# Substitutions in an antibody Fv against an LprI domain protein

The target is a lysozyme inhibitor LprI N-terminal domain-containing protein from Burkholderiaceae.

Target sequence: MNEPRNHRVGRCLRLALIAAIAFGSVPAQAASFDCNRARLPDEKAICASRQLSELDVEMSVRFQMMMGLVAMGTRGDMGEEQQAWLSARKKCAANQTCLLAAYRQRIQTLKNEYAQLASRGPF

Starting Fv, numbered sequentially along each chain: VH: EVQLVESGGGLVQPGGSLRLSCAASGFTFSSYDMVWVRQAPGKGLEWVAFINYDGSLKYYADTMKGRFTISRDNSKNTLYLQMNSLRAEDTAVYYCTRGTTPVYLFDVWGQGTLVTVSS VL: DIQMTQSPSSLSASVGDRVTITCSASSSVRRVYWYQQKPGKSPKPWIYRTSNLQSGVPSRFSGSGSGTDFTLTISSLQPEDFATYYCQHGDHNTATFGQGTKVEIK

All structures and binding outcomes here are predicted, and none is measured.

## Step 1

Heavy Y104→F + light N93→Q alters a tyrosine resting against target M72 and an asparagine hydrogen-bonded to the backbone of target L69 and A71. The pair is predicted to be deleterious, so the starting Fv remains the best design so far. No reliable pose emerges, but the longer glutamine may misplace the bonding amide.

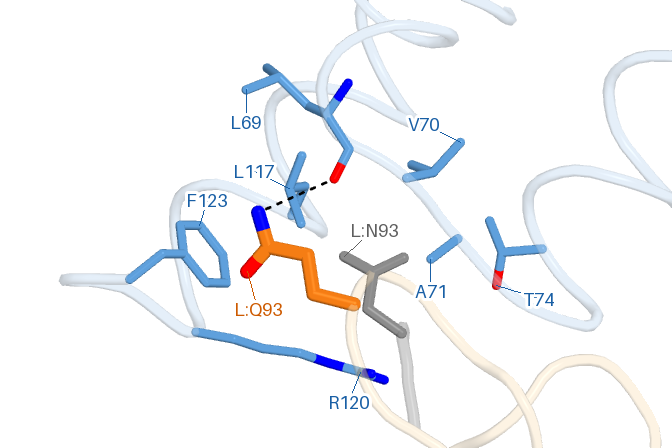
Light N93→Q near target L69, V70 and A71, with the old side chain gray, the new one orange and the target blue. These views use one predicted model apiece and draw its polar contacts as dashes; the description keeps to bonds found in a majority of the models.

## Step 2

In light R31→T + A95→S, the original arginine forms salt bridges with target D77 and E80, while the alanine grazes target M72. The prediction is deleterious, and neither substitution is kept. The new contacts are uncertain, although a short, uncharged threonine cannot replace those salt bridges.

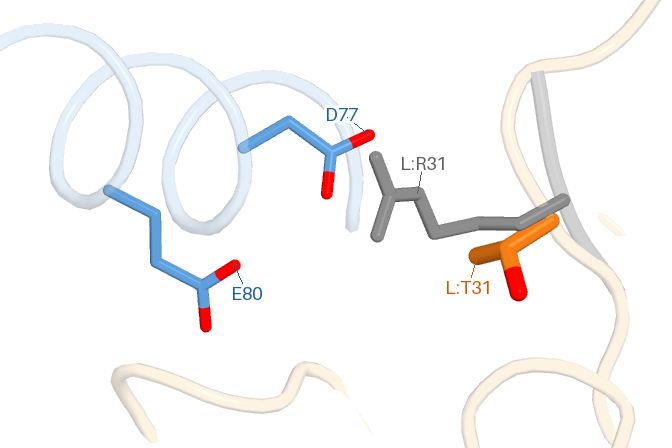
Light R31→T beside target D77 and E80.

## Step 3

Light D91→V + A95→S removes a negative charge near target D77 and repeats the serine beside target M72. This combination is predicted to be deleterious and is dropped. Relieving repulsion might have helped, and without a dependable pose the result is unexplained.

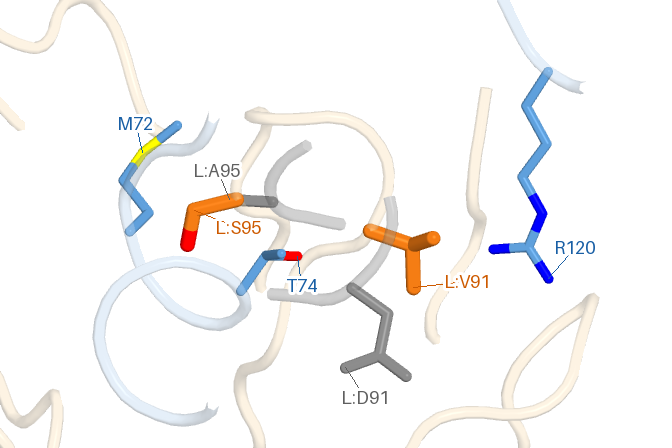
Light D91→V + A95→S with target M72, T74 and R120.

## Step 4

Light R49→K + N93→F replaces an arginine paired with target E80 and the asparagine bonded to target L69 and A71. A deleterious effect is predicted, so both originals stay. The geometry is unresolved, but phenylalanine cannot make the amide's hydrogen bonds, and lysine may reach the glutamate less easily.

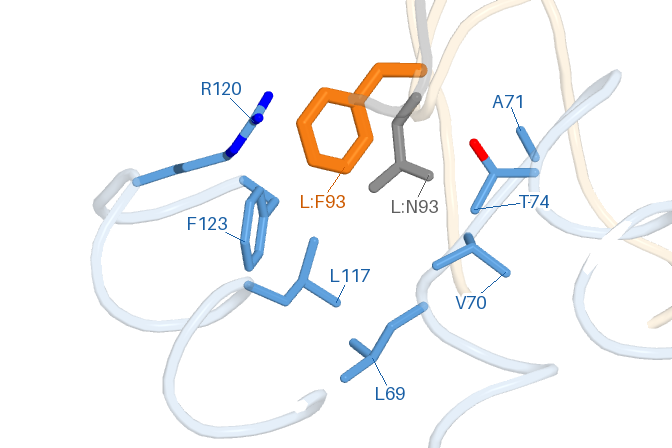
Light N93→F near target L69, V70 and A71.

## Step 5

Heavy Y104→W + light R31→E enlarges the ring against target M72 and reverses the charge facing target D77 and E80. Predicted to be strongly deleterious, the pair is discarded. Repulsion between carboxylates is a plausible cause, though the variant cannot be placed reliably and tryptophan may contribute.

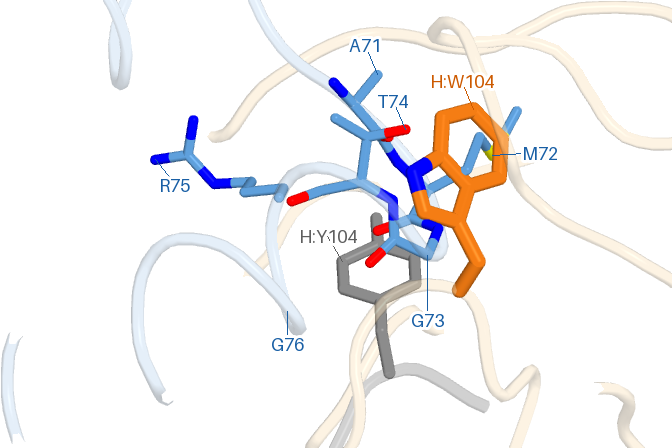
Heavy Y104→W, overlaid on the earlier pose, near target M72 and G73.

## Step 6

Heavy P102→S + Y104→H changes two CDR-H3 residues: the proline brushes target G76 and the tyrosine meets target M72. The change is predicted to be neutral and is not adopted. Neither new residue holds a steady contact, light R30 loses its salt bridge to target D77, and light N93 loses its packing against target A71. These contacts therefore seem dispensable here, suggesting that the light substitutions matter more in steps 1 and 5.

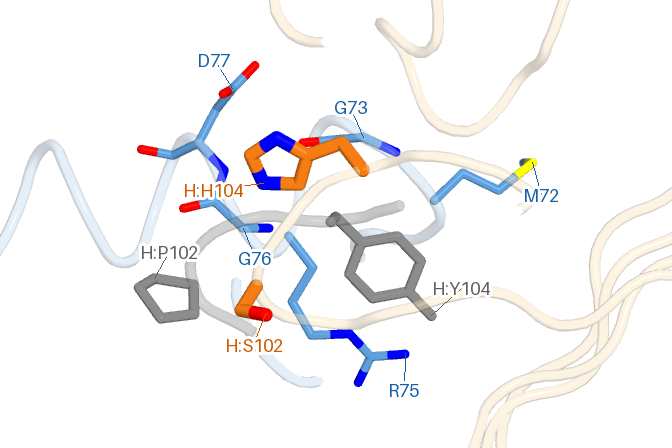
Heavy P102→S + Y104→H near target M72, G73 and G76.

## Step 7

Light H92→F + N93→Y alters neighbours in CDR-L3. The histidine lies against target R120 and bonds through its backbone to target T74; the asparagine bonds to target L69 and A71. The predicted effect is deleterious, and both are left behind. No trustworthy pose is available, but this is another setback involving a larger replacement for light N93, whose compact amide may suit the target backbone.

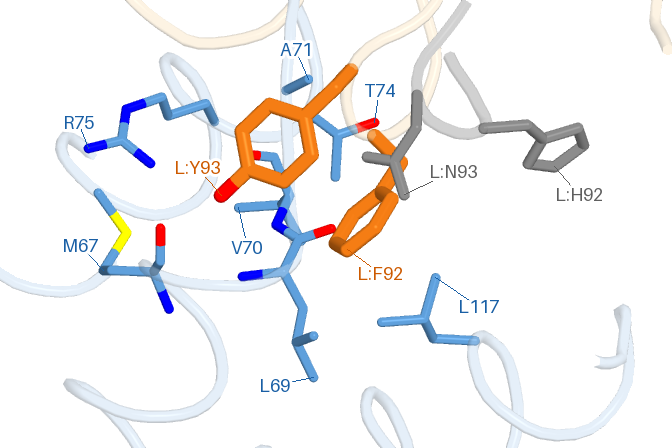
Light H92→F + N93→Y, overlaid on the earlier pose, near target L69, A71 and T74.

## Step 8

Heavy F50→Q + L57→F changes CDR-H2, where the phenylalanine touches target A71 and M72 and the leucine touches target L69. Together they are predicted to be deleterious and are set aside. The binding mode is uncertain, but glutamine probably covers the nonpolar methionine less well than an aromatic ring.

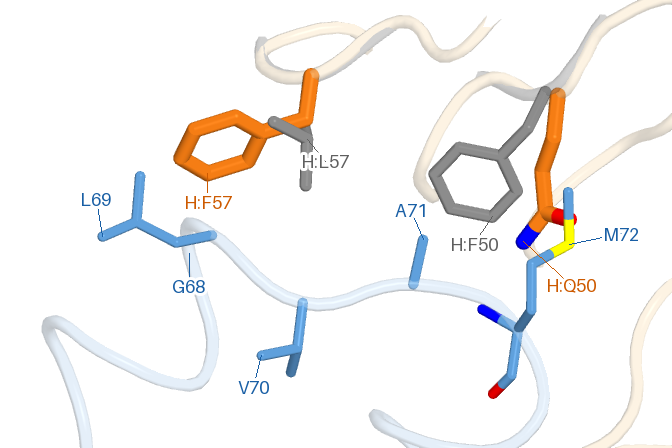
Heavy F50→Q + L57→F, overlaid on the earlier pose, near target L69, A71 and M72.

## Step 9

Heavy L57→V + light A95→I shortens the side chain against target L69 and enlarges the one skimming target M72. The prediction is deleterious, leaving the best design so far unchanged. With no clear pose, lost reach by valine and crowding by isoleucine both remain possible.

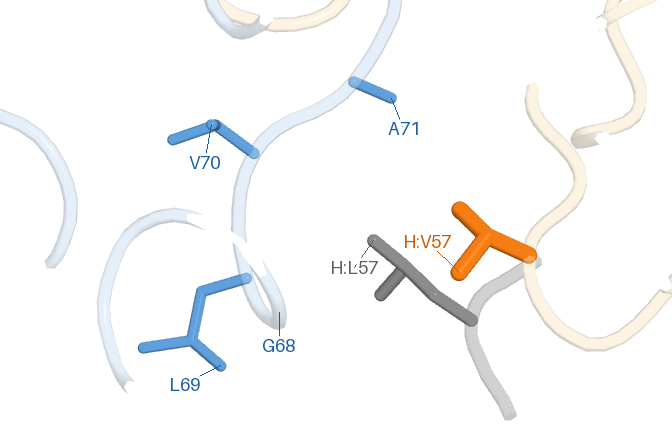
Heavy L57→V beside target G68 and L69.

## Step 10

Heavy F50→N + light R49→P removes the ring against target A71 and M72 and the arginine paired with target E80. This variant is predicted to be deleterious and is not kept. Its placement is doubtful, but losing either the nonpolar cover or the salt bridge could explain the result.

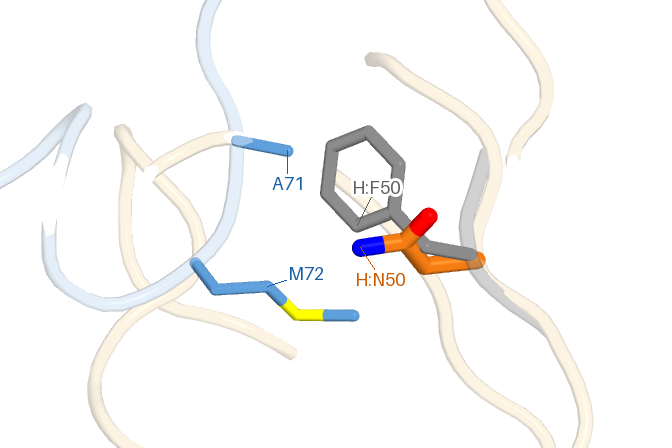
Heavy F50→N, overlaid on the earlier pose, beside target A71 and M72.

## Step 11

Heavy D33→L + light R31→E replaces an aspartate paired with target R75 and the arginine paired with target D77 and E80. A strongly deleterious effect is predicted, and the pair is rejected. The new contacts are unknown. Both variants carrying light E31 fare worse than the one carrying T31, consistent with repulsion costing more than simple loss of charge.

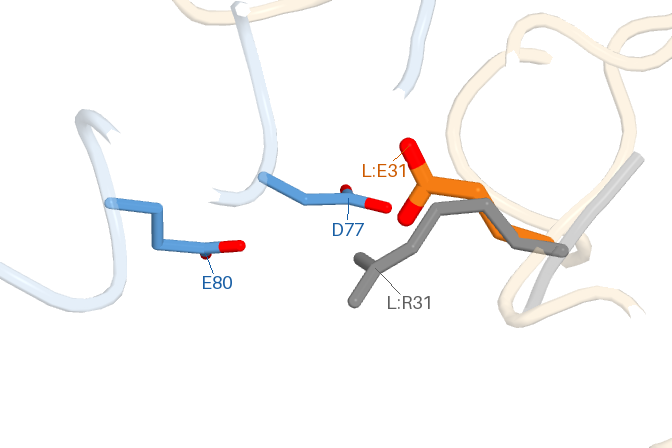
Light R31→E, overlaid on the earlier pose, facing target D77 and E80.

## Step 12

Heavy L57→Q + light G90→P replaces the leucine against target L69 and a glycine that bonds backbone to backbone with target G73 and T74. The pair is predicted to be strongly beneficial and becomes the best design so far.

Heavy Q57 hydrogen-bonds to the backbone of target G68. Light P90 rests against target G73 and keeps a backbone bond to T74. Salt bridges also shift: light D1 gains target R120 and light R49 gains target D77, while light R30 loses target D77 and light R31 loses target E80. Heavy Y59 parts from target F123. Glutamine may satisfy an exposed backbone group, and proline may stiffen CDR-L3 in a suitable shape, but their contributions cannot be separated.

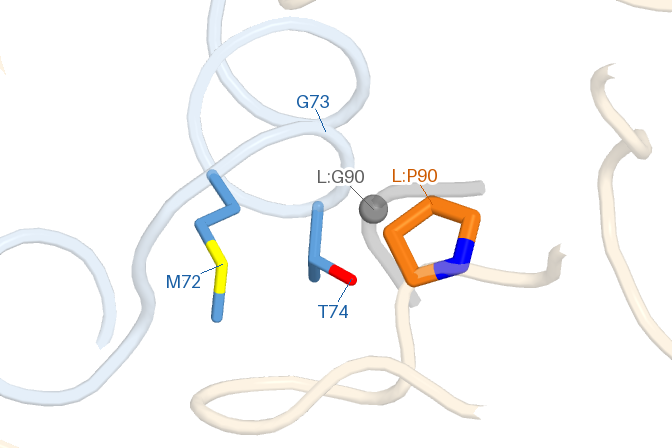
Light G90→P beside target M72, G73 and T74.

## Step 13

Heavy T101→D + light H92→L changes a threonine with no stable contact and a histidine that now touches target V70, E113 and L117, hydrogen-bonding to E113. The prediction is beneficial, and both substitutions are carried forward.

Heavy D101 forms a salt bridge with target R75. Light L92 nestles against target V70, Q116 and L117, retaining backbone bonds to A71 and T74. Heavy V35, Q57 and Y59 gain contacts with target M72, L69 and F123, respectively, while light P90 and T94 lose hydrogen bonds. The gain may come from the added charge pair, leucine's fit to a largely nonpolar patch, or both.

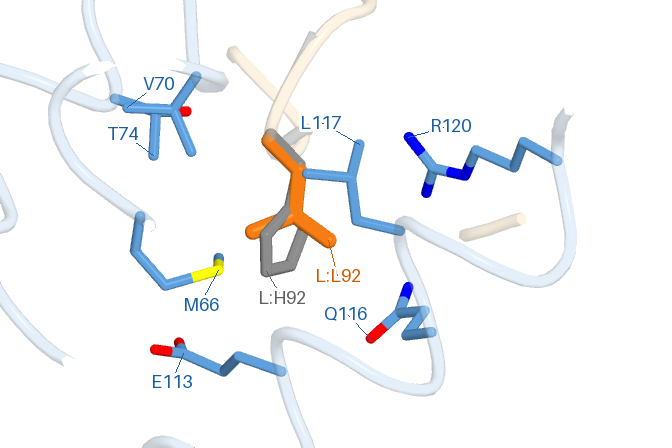
Light H92→L, with the old binder overlaid on the new pose, near target V70, E113 and L117.

## Step 14

Heavy Y53→D + light L92→F changes a tyrosine lacking any lasting contact and the leucine against target V70, Q116 and L117. The pair is predicted to be deleterious and is dropped.

Heavy D53 finds no steady partner. Light F92 adds target M66 and R120 to its contacts, and heavy D33 regains its salt bridge with target R75, yet the contacts just gained by heavy V35, Q57 and Y59 disappear. The bulkier ring may shift the Fv, although the aspartate could also be responsible.

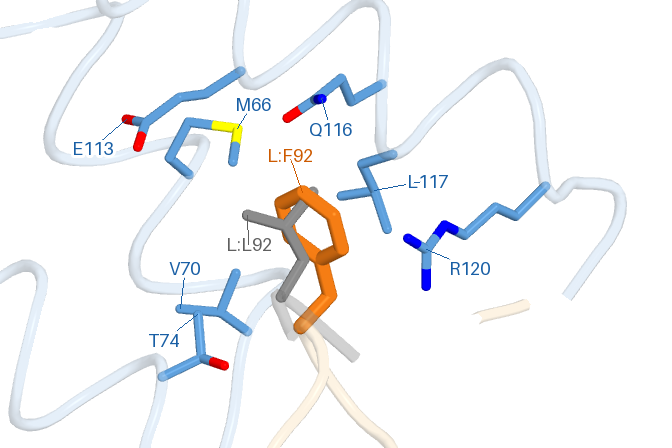
Light L92→F near target M66, V70, L117 and R120.

## The resulting design

The best design overall comes from step 13. It carries heavy L57→Q + T101→D and light G90→P + H92→L, together predicted to be strongly beneficial relative to the start.

Final sequence: VH: EVQLVESGGGLVQPGGSLRLSCAASGFTFSSYDMVWVRQAPGKGLEWVAFINYDGSQKYYADTMKGRFTISRDNSKNTLYLQMNSLRAEDTAVYYCTRGTDPVYLFDVWGQGTLVTVSS VL: DIQMTQSPSSLSASVGDRVTITCSASSSVRRVYWYQQKPGKSPKPWIYRTSNLQSGVPSRFSGSGSGTDFTLTISSLQPEDFATYYCQHPDLNTATFGQGTKVEIK

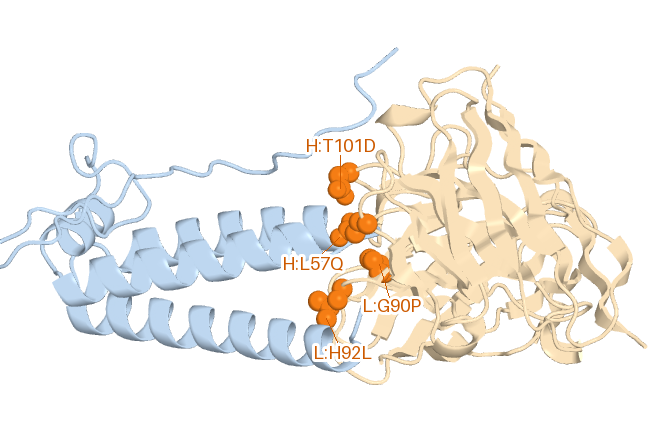
The final complex, with the target pale blue, the binder pale orange and the substituted side chains as orange spheres.

## What this target wants

The predictions favor nonpolar cover for target M72, supplied by heavy V35, W47 and F50 and a small light A95. Nearby, heavy Q57 and Y59 offer hydrogen bonds to the backbone of target G68 and L69. In the light chain, the favored CDR-L3 has proline at 90, leucine at 92 and asparagine at 93, the last now meeting target L117, R120 and F123.

Complementary charges complete the modelled interface. Light R30, R31 and R49 face the acidic target residues D77, E80, E81 and E113, heavy D101 pairs with target R75, and light D1 and D91 pair with target R120.

Because substitutions come in pairs, each preference is an inference. The predictions argue most strongly against an acidic residue at light 31, and also against polar replacements for heavy F50, phenylalanine at light 92, and larger side chains at light 93 or 95.